The target is a chitin-binding type-2 domain-containing protein from Opisthokonta.

Target sequence: MFVLFSCSASDFVCPEEDIAETQCLGPKDCLYPNPQDCNSYIQCTVNADQVTGTPVVMPCQPNNPPLQWNDDTKECDYPENSTCPTGKESNIGS

Starting minibinder sequence: MSAAEARRILEIMRRELDILEEQLQRQQQKQNREAIRQQQEIDWLKNMFDQYLQRFRNGQSVSEEHIIRLIEHFIEFVRRLNQ

The predicted pose of the binder on its target:
């Protein structure tokens, strides 16, 4: 069984300056917002050339309410703590 | 004790239970946030291992330093889970 969300993001180019600095080897290295979906983020892993990276879309952990990306903390979080521009409206229904 | 006094006492205690419920819900939210962080770190490790294992299967070069760093991350993560 494979997860379709672990496929690479076709439009995202992993920033090479971040790769050069960290090699994306830390758990909060090379993580970016997915502009297409507030409920996911992009993880880059360094390629064998150690210069370029491969982006993979990572879903936030299932939750109720659905979690959204916080780019300041590099974590999925409750909607009220999201940095996604369209994501904070979930408080309207309470 | 009069009936009016009893009713007032129950009303106060009932409102205090709402306050206590909110406090317990905040405590549970704090615990849930930690579980979310731990799951995200698991997801990160699994993706890293999947990518590097795929390089081995494809016969591609793999940095020994990167392997050592990943093993260290795994060991340290397991240590934190057991604290």
């Amino acid at each position: 069984m494979f997860v379709l969300f672990s496929c690479s993001a076709s439009d995202f180019v992993c920033p090479e300056e971040d790769i050069a600095e960290t090699q994306c080897l830390g758990p909060k290295d090379c993580l970016y917002p997915n502009p297409q979906d507030c409920n996911s983020y992009i993880q880059c892993t360094v390629n064998a050339d150690q210069v370029t990276g491969t982006p993979v879309v990572m879903p936030c952990q299932p939750n109720n309410p659905p979690l959204q990306w916080n780019d300041d903390t590099k974590e999925c979080d409750y909607p009220e703590n999201s940095t996604c521009p369209t994501g904070k409206e979930s408080n309207i229904g309470s | 004790m009069s009936a009016a006094e009893a009713r007032r006492i129950l009303e106060i205690m009932r409102r205090e239970l709402d306050i206590l419920e909110e406090q317990l819900q905040r405590q549970q939210q704090k615990q849930n946030r930690e579980a979310i962080r731990q799951q995200q770190e698991i997801d990160w490790l699994k993706n890293m291992f999947d990518q590097y294992l795929q390089r081995f299967r494809n016969g591609q070069s793999v940095s020994e330093e990167h392997i050592i760093r990943l093993i260290e991350h795994f060991i340290e993560f397991v240590r934190r889970l057991n604290q």

All structures and binding outcomes here were predicted by computation, and none was measured in an experiment.

The first trial made the replacements Q40H/R55V in the starting binder. Q40 had rested against the target's Y41 and hydrogen-bonded to the backbone of K74 and C76, while R55 had touched target N47 and bonded to the backbone of V46. The variant was predicted to bind far worse, and the starting design remained the current lead. No reliable bound arrangement emerged. Lost backbone hydrogen bonds were a plausible cause, though either replacement could have been responsible.

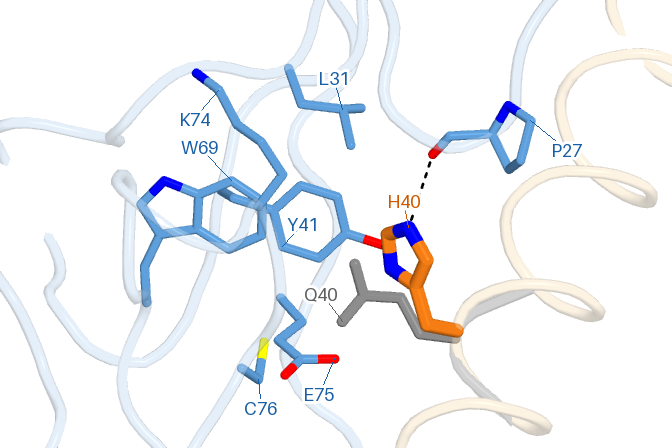
Q40H near target Y41, K74 and C76, with the old side chain gray, the new one orange and target residues blue. Each close-up shows one of several predicted models, with close polar atoms joined by dashes; some don't hold up in repeat predictions, and the text doesn't count them.

Next came R37Q/Q39R/W44Y. Binder R37 had formed a salt bridge with target E75, Q39 had touched target Q61, and W44 had covered target L25, G26, P27 and Q43, bonding to the G26 backbone. The combination was computed to be unfavorable. Q37 hydrogen-bonded to E75 and R39 still reached Q61. Y44 bonded to the target backbone at C24, G26 and D29 but left L25 and P27. The new bonds perhaps could not repay the lost charge pair and tryptophan's broad surface.

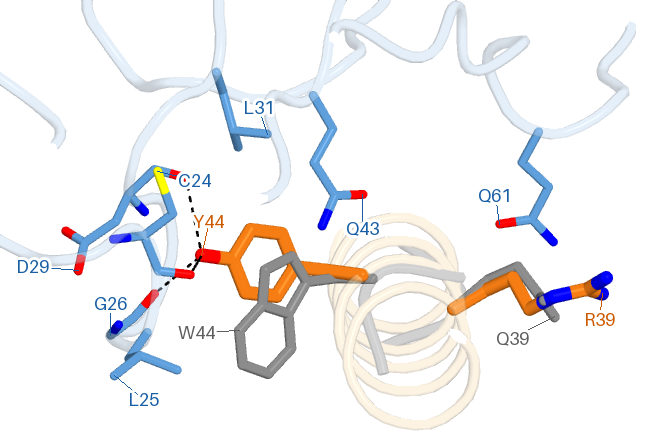
W44Y and Q39R with target C24, L25, G26, D29, L31, Q43 and Q61.

R37Y/Y52E changed the arginine paired with target E75 and a tyrosine that had grazed target L25 and V46. This design was predicted to bind worse. Y37 lay against E75 without a salt bridge, and E52 had no consistent partner. Either the missing positive charge or the loss of an aromatic ring from the binder's second helix might have mattered.

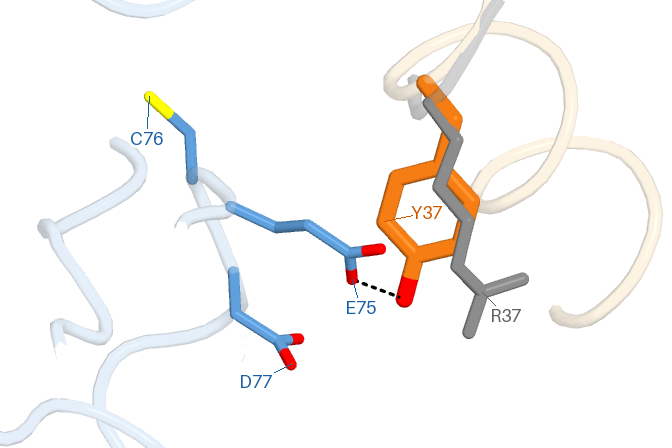
R37Y beside target E75, C76 and D77.

S61P altered a binder loop serine that had only brushed the target's A48. Predicted binding was essentially unchanged, and the replacement was not kept. Proline made the same faint contact, suggesting that this peripheral position contributed little.

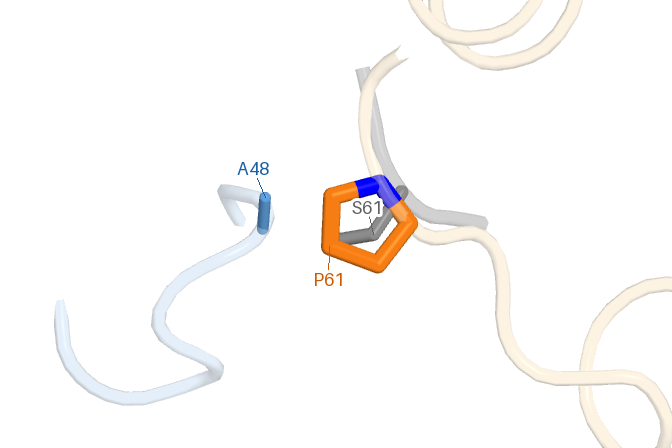
S61P next to target A48.

The fifth trial, Q31P/E34R, changed a loop residue and a nearby position in the second helix, neither of which had engaged the target consistently. The pair was predicted to bind far better and became the current lead. P31 lightly touched target Q61, N63 and Y78, R34 found no lasting partner, and binder M48 lost contact with target L25. These contacts did not explain so large a gain. Proline restricts backbone motion and may have steadied the loop, but neither replacement was tested alone.

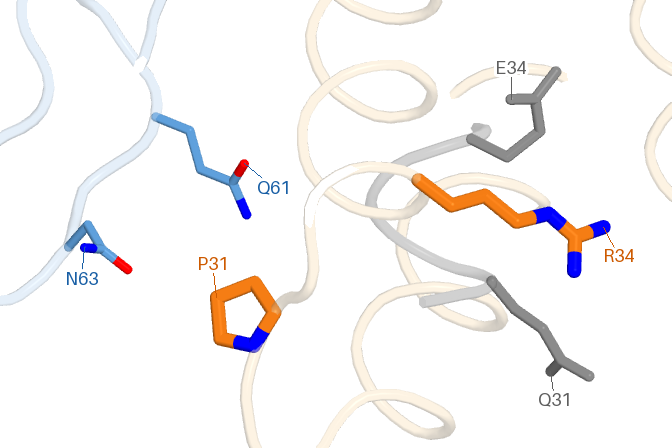
Q31P and E34R near target Q61 and N63, with the old binder laid onto the new pose.

S63P replaced a binder loop serine that had skimmed the target's Q50. It was computed to be favorable and was carried forward into the current lead. Proline touched Q50 just as lightly, so the contacts offered no reason for the improvement.

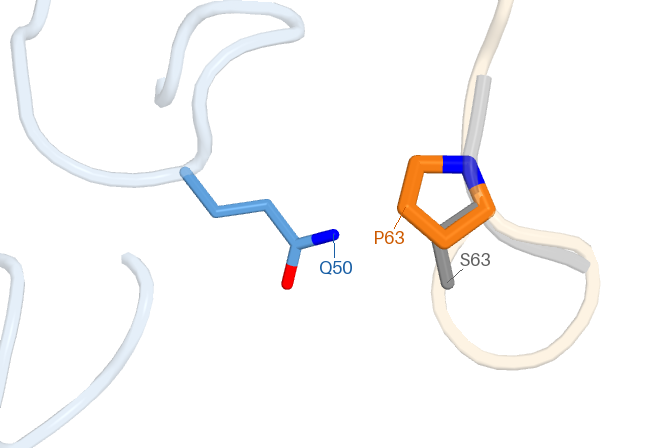
S63P next to target Q50.

In K30R/R37H, the original lysine had been in marginal contact with target N64, and the arginine had paired with target E75. The variant was predicted to bind worse than the current lead. R30 made no persistent contact and H37 hydrogen-bonded to E75, while the backbone of binder P31 gained a bond to target Y78. Histidine is mostly uncharged at neutral pH, so the lost salt bridge was again a likely contributor.

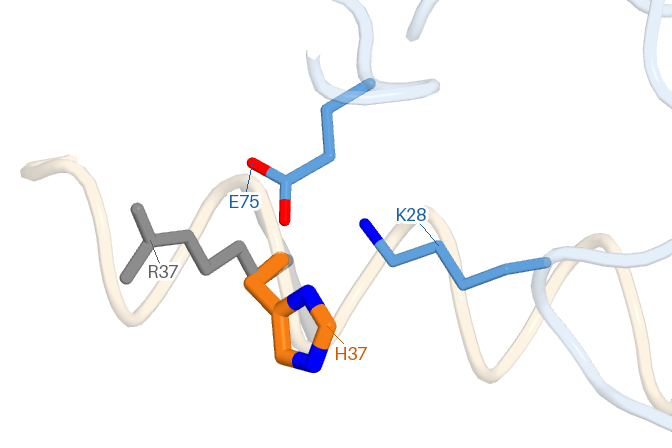
R37H with target K28 and E75.

K30S/R33F/P63R involved the same lysine, an arginine that had paired with target D77 and leaned on Y78, and the proline near target Q50. Predicted binding stayed about level, and none was retained. S30 and F33 had no regular target partners, whereas R63 hydrogen-bonded to Q50. Binder I36 and R55 gained bonds to target Q61 and T45, respectively, and binder Q40 lost contact with target Y41. Gains may have offset losses, or the D77 salt bridge may have been worth little.

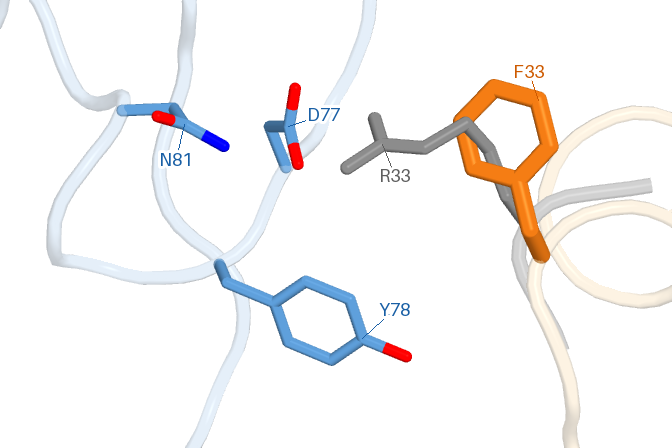
R33F with target D77, Y78 and N81.

The ninth trial was I36V/R37E/N47Q. Binder I36 had nestled against target L67 and Y78, R37 had paired with E75, and binder N47 had bonded to target Q43 while touching V56 and M58. The set was computed to be unfavorable. V36 lost Y78 despite gaining a backbone bond to target Q61, E37 placed a negative charge beside E75, and Q47 kept its neighbors but not the hydrogen bond. Binder W44 and H66 also lost target Q43 and Q23, respectively. Charge repulsion was an obvious suspect, although each replacement gave something up.

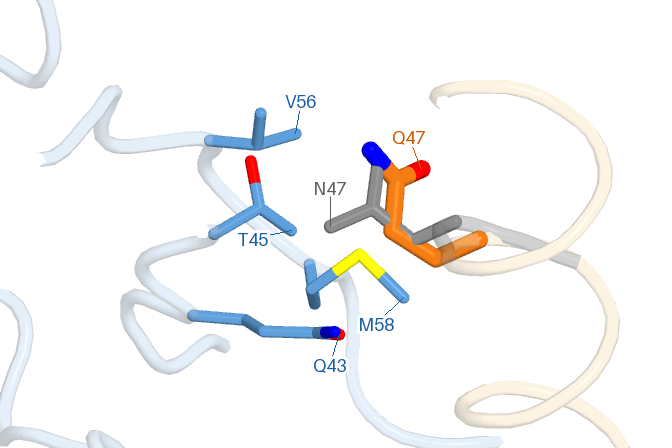
Binder N47Q among target Q43, T45, V56 and M58.

P63N revisited the binder proline at the edge of target Q50. The design was predicted to bind about equally well, so proline stayed. Asparagine made similarly slight contact, which suggested that the earlier gain here did not depend on proline's rigid ring.

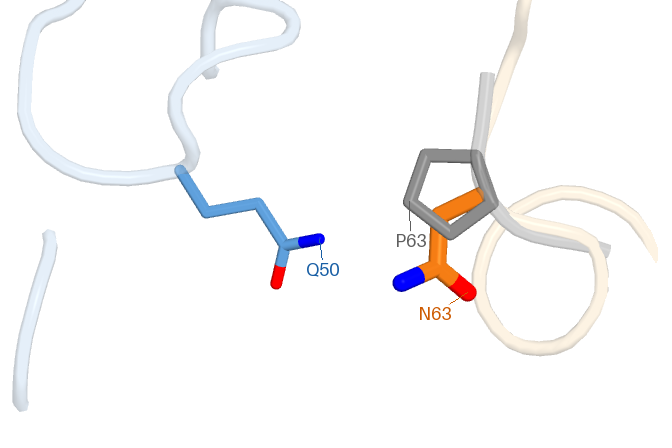
Binder P63N next to target Q50.

I36A changed only the isoleucine that sat against target L67 and Y78. It was predicted to bind far worse. Alanine maintained no contact with the target, presumably because its methyl group could not reach those side chains. This single replacement gave direct support for the importance of nonpolar bulk at position 36.

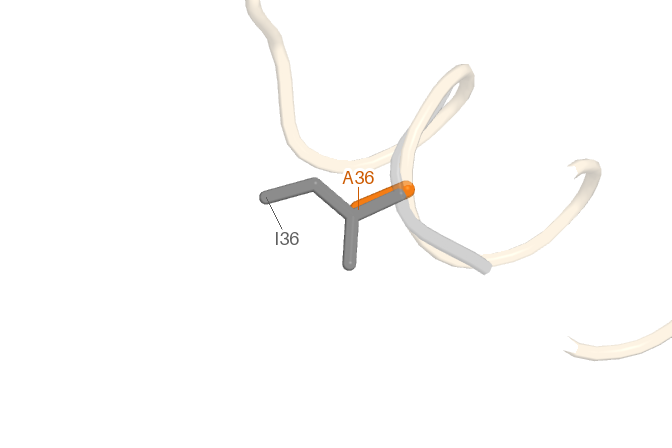
I36A, with the old binder laid onto the new pose.

N47L/Q51H/I67V followed. Binder N47 had bonded to target Q43 beside V56 and M58, Q51 had touched target T45, and I67, in the third helix, had lacked a regular target partner. The trio was computed to be favorable and became the current lead. L47 fitted against Q43, T45, V56 and M58, H51 hydrogen-bonded to T45 and the target's V46 backbone, and V67 stayed out of the interface. Binder M48 regained target L25, while H66 lost target Q23. Leucine probably suited this partly nonpolar strand surface, though histidine's bonds could also have supplied the gain.

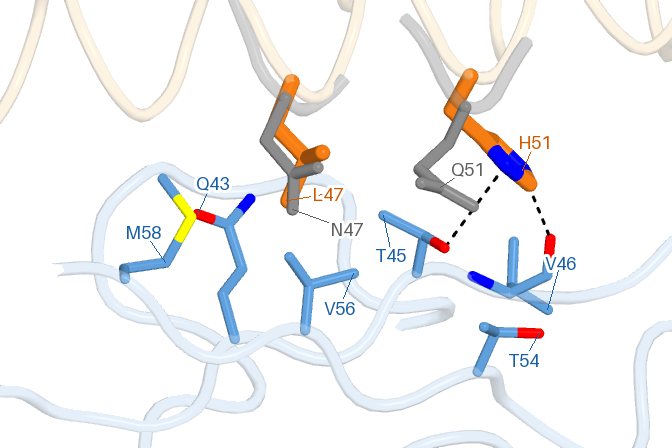
N47L and Q51H with target Q43, T45, V46, V56 and M58.

P31G exchanged the loop proline, which in the current lead rested against target Q61. The result was predicted to bind worse. Glycine held no target contact, and the binder adopted a different pose. Because glycine is highly flexible, this was consistent with proline helping to position the binder, through stiffness, direct contact or both.

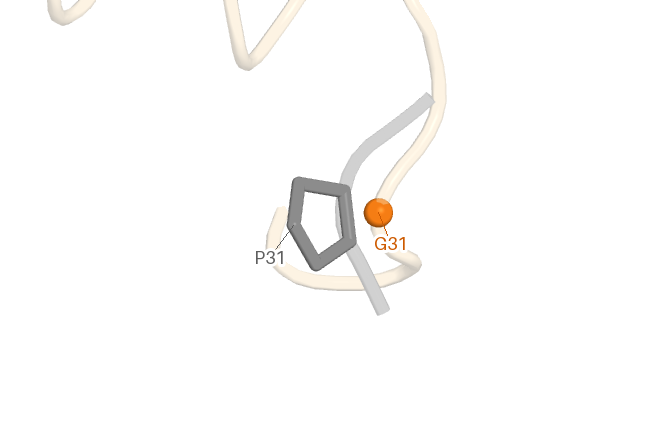
P31G, with the old binder laid onto the new pose.

Q39E/L47Y/Y52E changed the glutamine touching target Q61, the leucine against target Q43, T45, V56 and M58, and the tyrosine bordering target L25 and V46. It was computed to be strongly unfavorable. E39 kept Q61, but Y47 lost M58 and E52 made no lasting contact. Binder W44 lost Q43, M48 lost L25, and R55 lost its bond to V46. Tyrosine may have been too bulky at 47, and added negative charge may have suited this acidic target poorly.

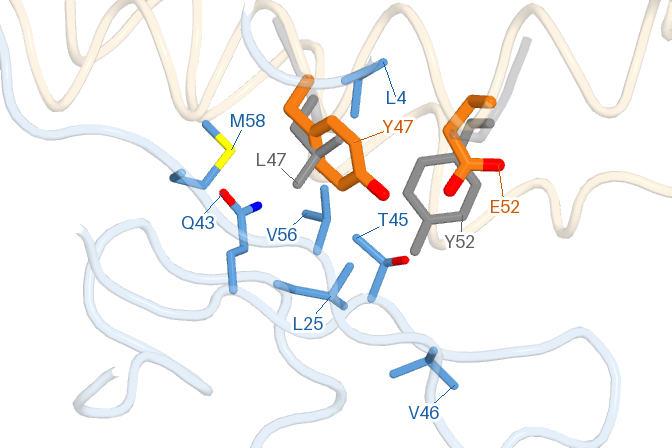
L47Y and Y52E with target L25, Q43, T45, V46, V56 and M58.

L47S/H66L paired another change to that leucine with one at a histidine lying against target L25. This variant was predicted to bind far worse. L66 preserved the L25 contact, while S47 hydrogen-bonded to target Q43 but no longer covered T45, V56 or M58. Binder W44 and M48 again lost Q43 and L25. A small polar side chain probably left too much of the patch unfilled, although the effect of L66 was not separated.

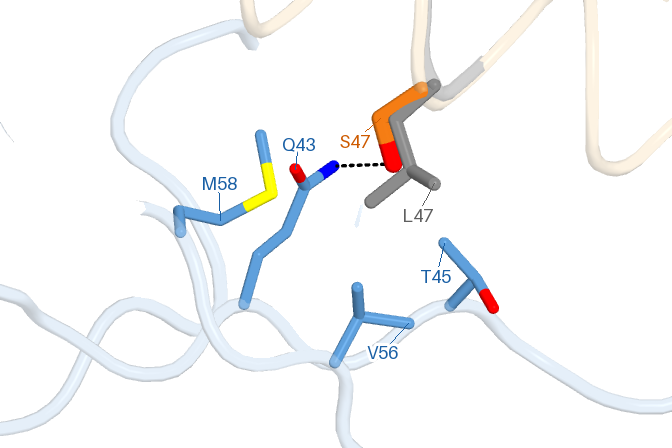
L47S with target Q43, T45, V56 and M58.

In A35P/I36K, the alanine had scarcely reached target Q61, and the isoleucine had contacted target L67 and Y78. The pair was computed to be highly unfavorable. Neither new residue engaged the target consistently, and the pose shifted, parting binder R33 from target D77 and Y78, and binder Q40 from target Y41. Lysine likely matched the nonpolar site poorly, and proline may have distorted the helix.

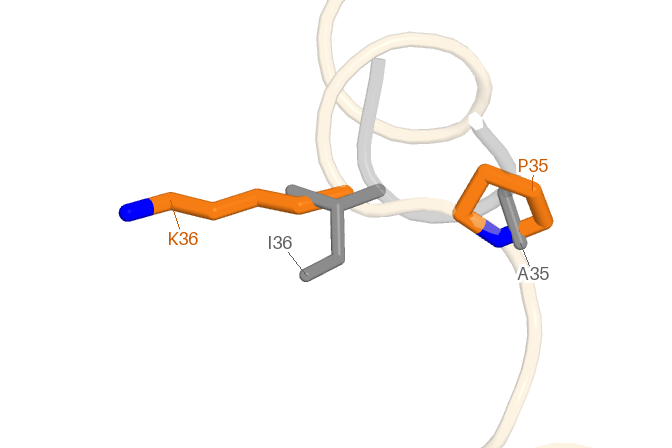
I36K and A35P, with the old binder laid onto the new pose.

L47H/H66Y/R69M altered the leucine on the target's strands and two third-helix residues that had touched target L25. The design was predicted to bind worse. Y66 and M69 both kept L25, and Y66 added a hydrogen bond to target Q23. H47 retained Q43 and V56 but lost T45 and M58, while binder W44 and M48 once more lost Q43 and L25. A poorer fit at 47 was the likeliest explanation, though it was not isolated.

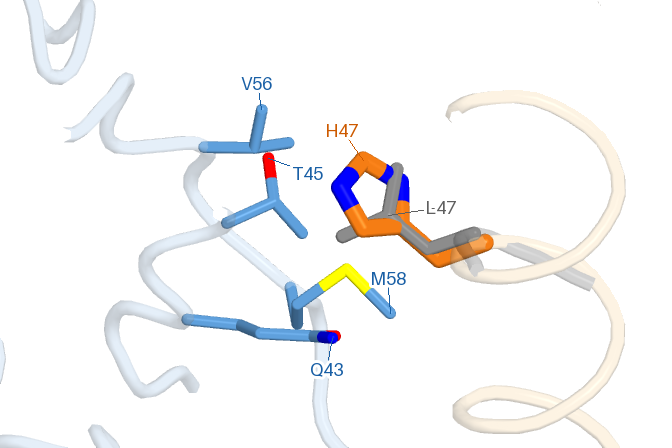
L47H with target Q43, T45, V56 and M58.

R33M replaced the binder arginine that had formed a salt bridge with target D77 and touched Y78. The change was computed to be roughly neutral and was not adopted. Methionine lay against both residues without a charge pair, implying that this salt bridge was dispensable.

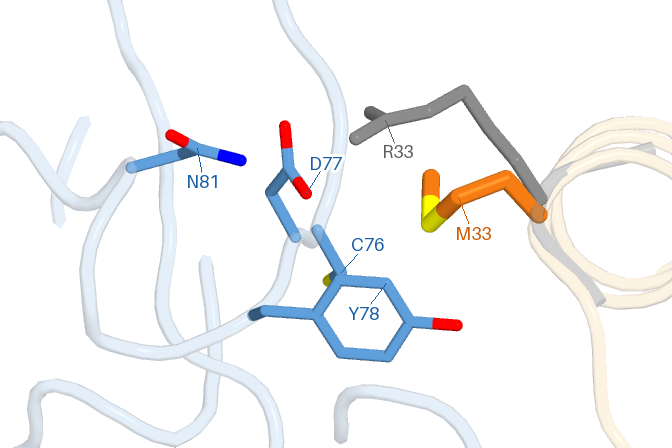
R33M with target C76, D77, Y78 and N81.

The best design overall came from the twelfth trial and carried Q31P/E34R/N47L/Q51H/S63P/I67V. It had a confidently modelled interface and was predicted to bind far better than the starting binder.

Final sequence: MSAAEARRILEIMRRELDILEEQLQRQQQKPNRRAIRQQQEIDWLKLMFDHYLQRFRNGQSVPEEHVIRLIEHFIEFVRRLNQ

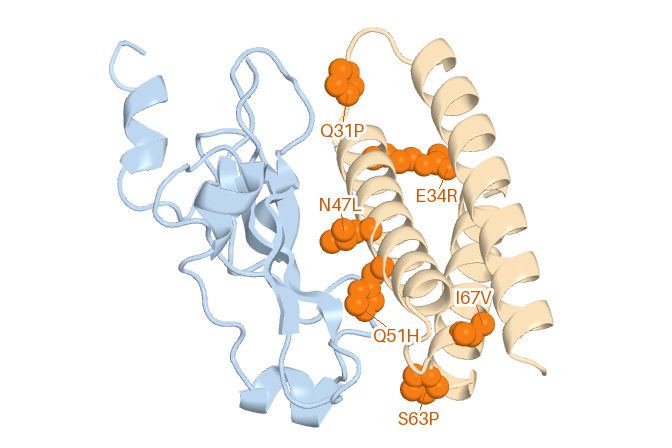
The final complex, with the target pale blue, the binder pale orange and side chains that differ from the start as orange spheres.

The predictions favored an interface carried mainly by the binder's second helix, with sizeable aliphatic side chains at two sites: isoleucine at 36 against target L67 and Y78, and leucine at 47 against target Q43, T45, V56 and M58. Proline was preferred to glycine at 31, near target Q61. Combined replacements gave less direct support to a positive charge at 37 facing target E75, tryptophan at 44 over target L25 to P27, and hydrogen-bonding side chains at 40, 51 and 55 that reached the target's backbone. Binder M48, H66, R69 and H73 surrounded target L25, though their individual worth was not established. Positions 33, 61 and 63 tolerated some variation.

The predictions argued most clearly against shrinking position 36 to alanine. They also disfavored designs with lysine at 36, a polar or aromatic residue in place of L47, glutamate at 52, or a neutral or acidic residue at 37, although each of these was seen only alongside other replacements.